The target is a rhodanese domain-containing protein from Lactobacillus.

Target sequence: MHKISTKTLKKILLDNPNIHLIDVRTPIEFAFGHVPESINFPVEEINQFNFPKDDKYYFICHAGSRAKHACNQLQKRGYTNITHVTDGFSSWNGEVESGF

Starting nanobody, numbered sequentially along the chain: QVQLQESGGGLVQAGGSLRLSCKASGITFSDYDFTWYRQAPGKERELVALIYTDGGTTTVDSVKGRFTISRDNVQNTVYLEMNNLKPEDTAVYYCNAVNVWSRENYWGQGTQVTVSS

This is the structural model for those sequences.
Amino acid sequence: MHKISTKTLKKILLDNPNIHLIDVRTPIEFAFGHVPESINFPVEEINQFNFPKDDKYYFICHAGSRAKHACNQLQKRGYTNITHVTDGFSSWNGEVESGF
Amino acid sequence: QVQLQESGGGLVQAGGSLRLSCKASGITFSDYDFTWYRQAPGKERELVALIYTDGGTTTVDSVKGRFTISRDNVQNTVYLEMNNLKPEDTAVYYCNAVNVWSRENYWGQGTQVTVSS
């Protein structure tokens, strides 16, 4: 499992805006503000995550703990290219999108 | 048993202030985000403000700069400080608690806020 900060995530998004960024916060948290182009997949549903295993995924939550849990669960299920955004949306200073 | 009890509503003149409270019992308060919603007669219930487990806050644009959400983790209470109230703020205000891990959630019964011109 790889680990990055939101500062590094911002740089990555400037270079490649089409990454798979998974936001594991609640839909209400997501609706109040999220990283543009991120996909909301709440942490309690993570056992239903069935996206292709050979793709690269980044996981973000509010402060890091839910995203860490999601990464650990998916790694146990054979996902090999998993990146944990460690400091979470609370530290995000880039563009913000609202809504579901 | 889980209970959320809102209080602090009432009748106030335009330009006035109110502080709503939402006292929570029967939950591990620190695991929950709290949201204030409101519902005016004949309208859908709408989001007003959110406070995260870590105390970070966000509000909808229509109340930004006028309403402040806060939490007291010792008293297990969430507040909505409402300033410069307008007649369009008239609504029943509801407190909602959402567990950030399970998404288990609870609602209060609501408190009426009426802003007269």

All structures and binding outcomes here are computed predictions, not experimental measurements.

The first design applies V100I/R103G to CDR3 of the starting nanobody, the initial template. V100 touches target R66 and hydrogen-bonds to it through the backbone, while R103 forms salt bridges with target E44 and E45. In this variant, the predicted bond with the target is far weaker than in the template. No reliable pose emerges. Losing the salt bridges may be costly in this background, but neither mutation is tested alone.

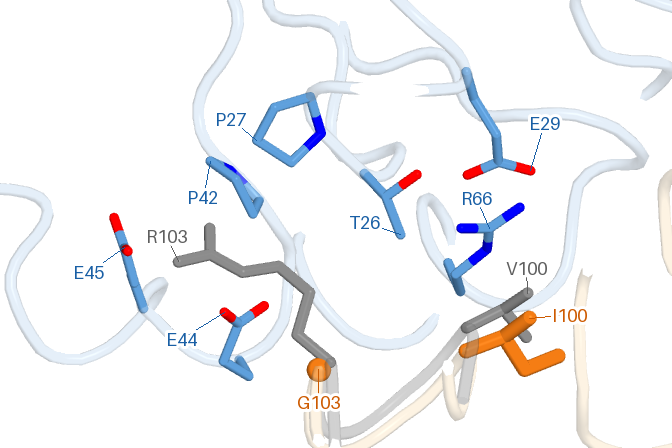
V100I/R103G overlaid on the template pose near target E44, E45 and R66, with old side chains gray, new ones orange and target residues blue. Throughout, dashed lines are the polar contacts of just the one model drawn; only those that persist from model to model count as bonds in the text.

D54K/T58G alters CDR2, where D54 hydrogen-bonds to target H62 and T58 lies against target F32. With these mutations, the target is predicted to be engaged much worse, and the binder's placement is uncertain. Lysine cannot accept a hydrogen bond as aspartate does, and glycine has no side chain to cover an aromatic ring, so either could be responsible.

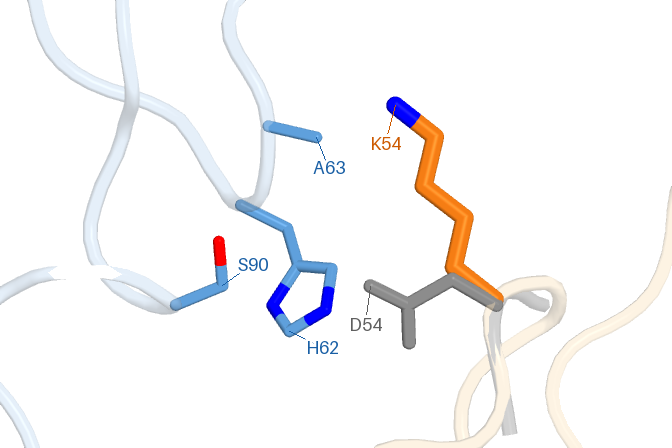
D54K superposed on the template pose beside target H62, A63 and S90.

D33E/L50K changes two neighbors of target E29. D33, in CDR1, sits close to it despite their like charges, and L50, in CDR2, contacts both it and target F32. The binder is computed to underperform the template by a wide margin, with no dependable pose. Glutamate preserves the repulsion, and lysine probably brings charge to a spot that prefers hydrocarbon.

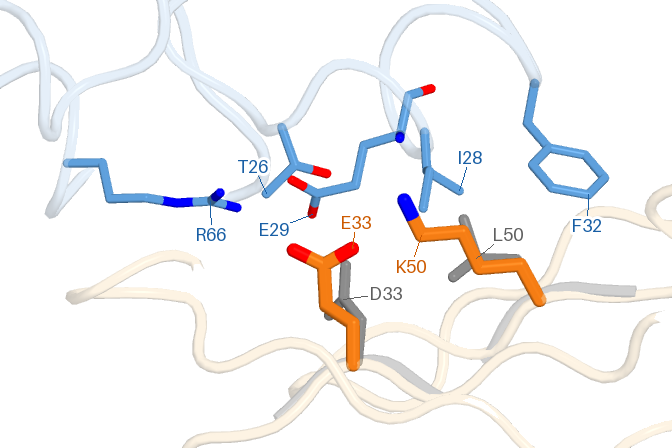
D33E/L50K on the template pose, with target I28, E29 and F32.

L50R/D54S replaces the same leucine and the aspartate bonded to target H62. With this pair, the binder appears in the model to bind much less tightly. Its position is unresolved. A nearby glutamate may not justify a cation against target F32, though the shorter serine could also lose the histidine bond.

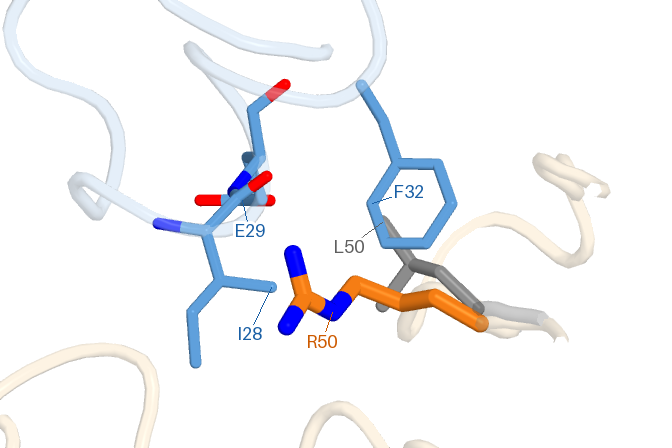
L50R on the template pose near target I28, E29 and F32.

W101D/S102T returns to CDR3. W101 rests on S65, R66 and H69 of a target helix, whereas S102 only grazes target E44. The modelled bond is far weaker than the template's, and no clear complex forms. Aspartate could in principle pair with target R66, but it probably cannot replace the broad surface of an indole ring.

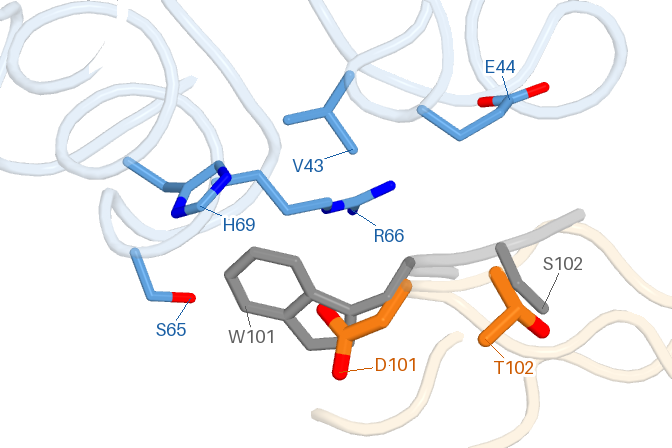
W101D/S102T on the template pose, facing target E44, S65, R66 and H69.

In Y52F/N99Y, the original CDR2 tyrosine lies against target E29 and H62, and the CDR3 asparagine brushes target T26. Predicted engagement is much worse than with the template. Without a trustworthy pose, the missing hydroxyl at 52 and the added bulk at 99 are both plausible causes.

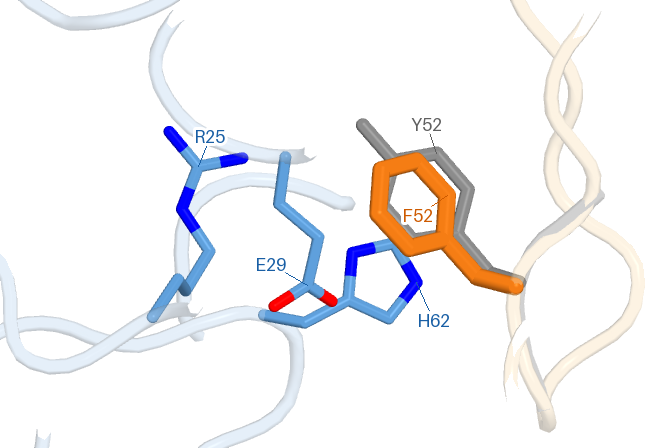
Y52F on the template pose among target R25, E29 and H62.

Y52R/V100E puts a positive charge where tyrosine meets target E29, and a negative one where valine meets target R66. The binder is expected to fall far short of the template. It finds no settled pose, which suggests that nominally complementary charges do not make up for the packing of the original side chains.

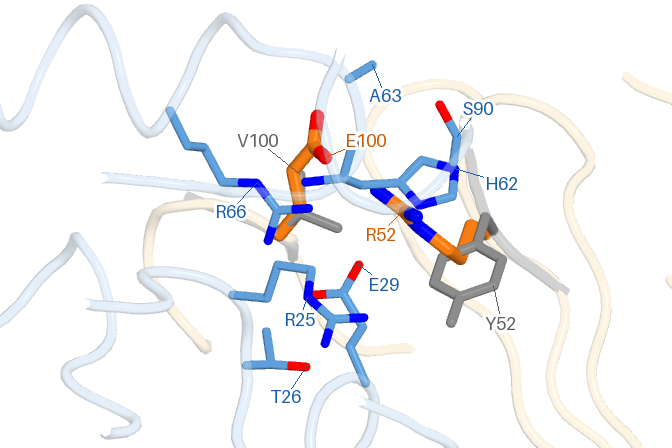
Y52R/V100E on the template pose, with target E29, H62 and R66.

T59A/S102A trims two peripheral residues, T59 of CDR2 at the edge of target F32 and S102 beside target E44. The binder appears, by prediction, to bind less tightly. A102 has no steady contact. Binder Y52 gains a hydrogen bond to target E29 and framework L47 reaches target I28, but D33 and L50 lose their packing on target E29, as does D54 on target H62. Small peripheral changes may thus shift the whole interface.

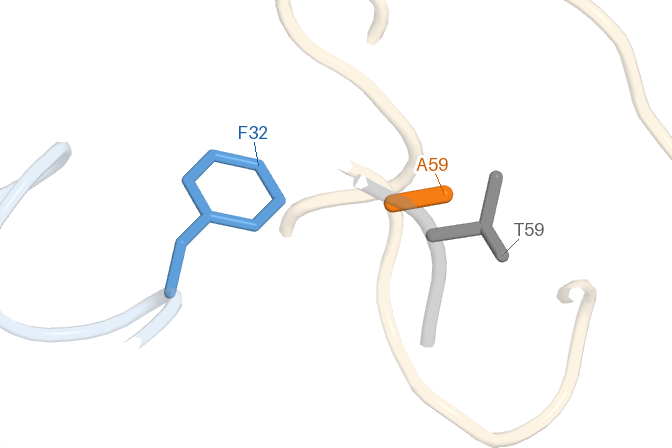
T59A beside target F32.

T59F/V100I enlarges the threonine that skims target F32 and the valine that contacts target R66. The predicted bond is stronger than in the template, and this design becomes the new template. I100 keeps the backbone hydrogen bond and packing, while F59 remains marginal. Binder Y52 gains a hydrogen bond to target R25, and D54 loses packing on target H62. Extra nonpolar surface may help, but the contacts do not single out either mutation.

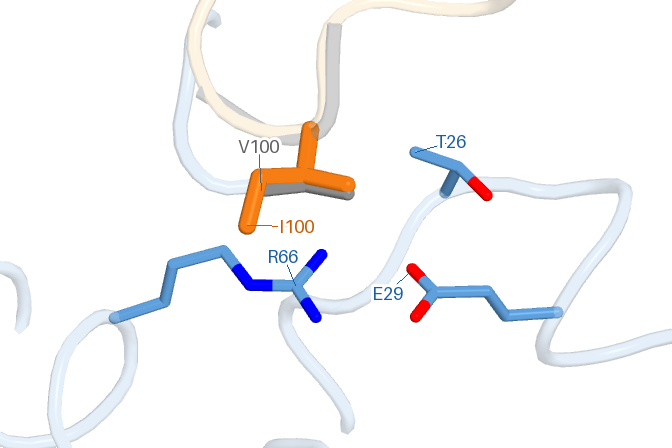
V100I with target T26, E29 and R66.

D33T/R103G removes the negative charge next to target E29, along with the arginine that spans target T26, P27 and P42 and pairs with target E44 and E45. The target is predicted to be engaged better, and both mutations are carried forward. T33 still contacts target E29, while G103 hardly reaches the target. Binder L47 and V98 gain packing on target I28 and T26, respectively, though Y52 loses its bond to target R25 and W101 its contact with target V43. Relief of repulsion is a likely benefit. V100I and R103G, unfavorable together in the first design, are now accommodated alongside T33 and F59.

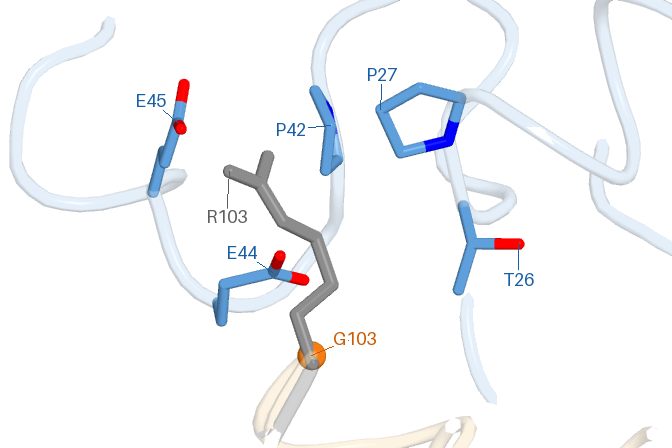
R103G near target T26, P27, P42, E44 and E45.

Y52F/S102E removes the hydroxyl from the ring lying on target E29 and H62, and acidifies the residue bordering target E44. The binder is computed to underperform the template greatly. Both new residues retain the old contacts, so these do not explain the drop. The lost hydroxyl or repulsion from target E44 may matter.

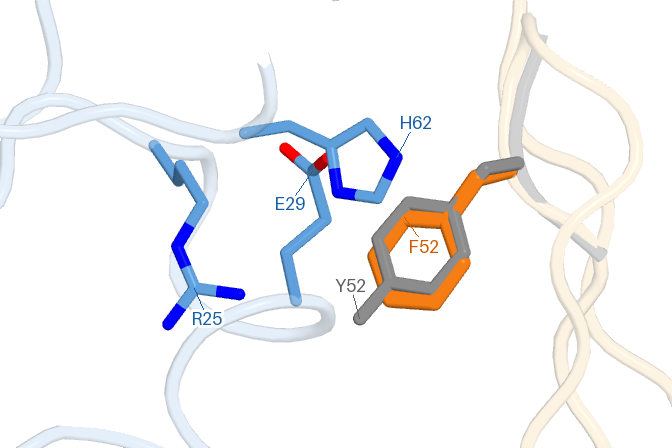
Y52F with target R25, E29 and H62.

L50I/T58R changes two CDR2 residues on target F32, with L50 by now also touching target I28 and E29. The modelled binder appears to bind more tightly, and it becomes the template. I50 keeps all three partners, R58 extends to target F89 as well as F32, and binder T35 gains contact with target I28. Arginine's long chain and flat cationic tip suit aromatic rings, and isoleucine may refine the fit, but their shares cannot be separated.

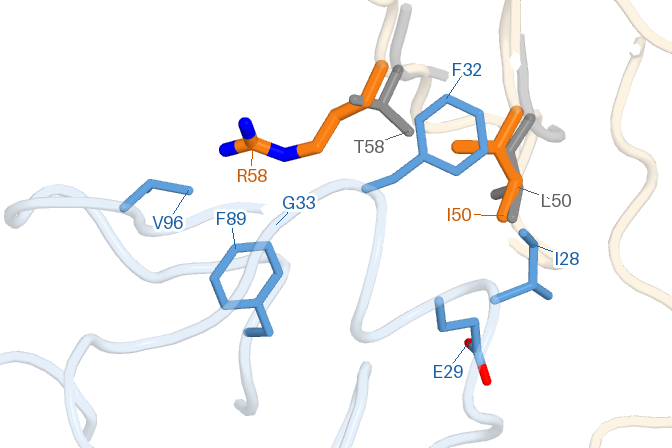
L50I/T58R against target I28, E29, F32 and F89.

I50T/Y52F shrinks the residue covering target I28, E29 and F32, and again strips the tyrosine beside target H62 of its hydroxyl. The predicted bond is far weaker than the template's, with no convincing pose. Threonine probably offers too little nonpolar surface. Y52F has now fared badly with three different partners, which implicates the hydroxyl without isolating it.

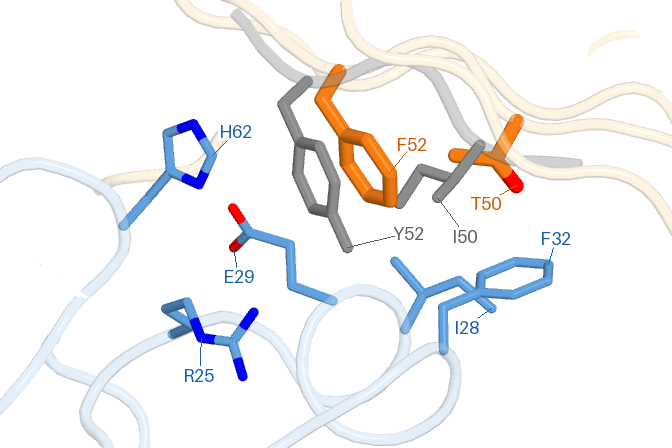
I50T/Y52F near target I28, E29, F32 and H62.

Y52K/R58H replaces the tyrosine on target E29 and H62 and the arginine on target F32 and F89. The target is expected to be engaged much worse, and the arrangement of the complex is uncertain. Lysine lacks the ring, and histidine may be too short to span both phenylalanines.

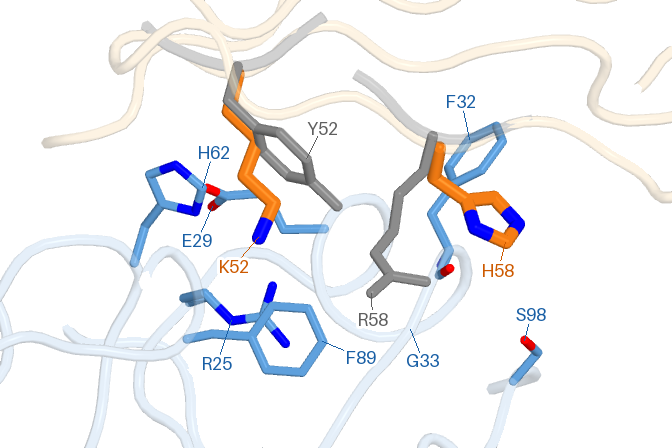
Y52K/R58H on the template pose, with target E29, F32, H62 and F89.

W101E/S102K offers opposite charges to target R66, which W101 lies against, and target E44, which S102 borders. The binder is predicted to trail the template badly and has no well-defined pose. As with W101D, loss of the large aromatic face probably outweighs any charge pairing.

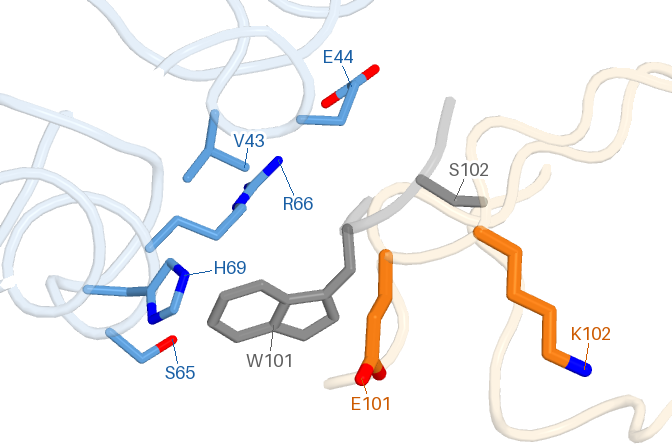
W101E/S102K near target E44, S65, R66 and H69.

T35N/D54P changes the CDR1 threonine touching target I28 and F32, and the aspartate bonded to target H62. In the prediction, the binder appears to bind much less tightly and cannot be placed reliably. Asparagine is more polar against a hydrophobic patch, while proline removes the carboxylate and may distort CDR2.

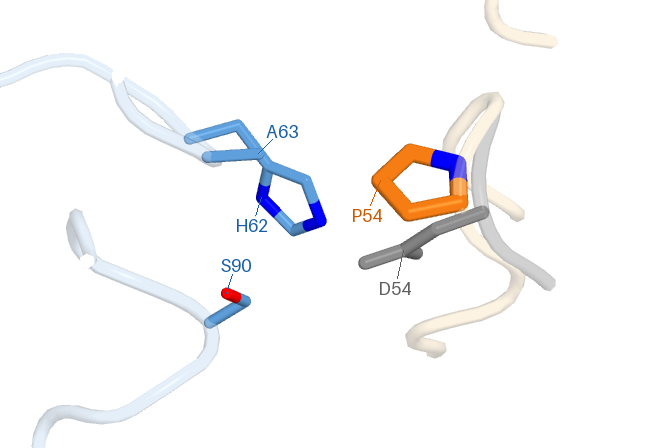
D54P on the template pose beside target H62, A63 and S90.

The best design overall carries D33T/L50I/T58R/T59F/V100I/R103G. It is predicted to bind far better than the starting nanobody, through a confidently modelled interface.

Final sequence: QVQLQESGGGLVQAGGSLRLSCKASGITFSDYTFTWYRQAPGKERELVAIIYTDGGTRFVDSVKGRFTISRDNVQNTVYLEMNNLKPEDTAVYYCNAVNIWSGENYWGQGTQVTVSS

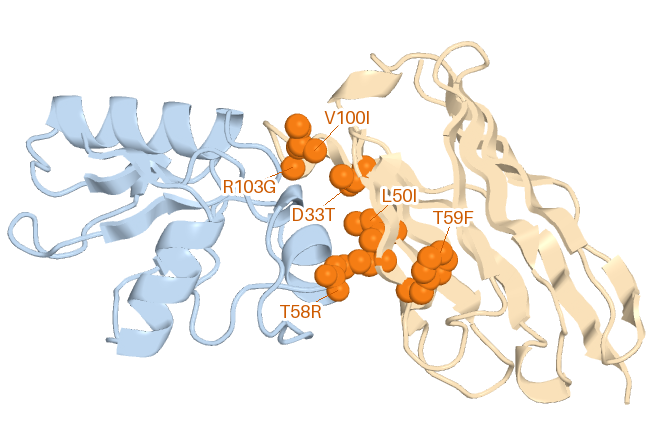
The final complex, with the target pale blue, the binder pale orange and side chains that differ from the start as orange spheres.

The predictions favor a binder that covers target I28 and F32 with compact, largely nonpolar side chains, here T35, L47 and I50, and reaches target F89 with a long one, R58. Beside target E29, they favor a neutral residue at binder position 33. Around target H62, they favor the intact tyrosine at 52 and a hydrogen-bonding aspartate at 54. In CDR3, V98 rests on target T26, a branched nonpolar residue at 100 packs on target R66 while its backbone makes a hydrogen bond, and W101 covers target S65, R66 and H69. The salt bridges from position 103 are dispensable in the improved background.

Because every mutation comes paired with another, these preferences are inferences. The predictions argue against charged or polar residues at 50, against replacing Y52, D54 or W101, and above all against giving up close packing merely to place an opposite charge near a charged target residue.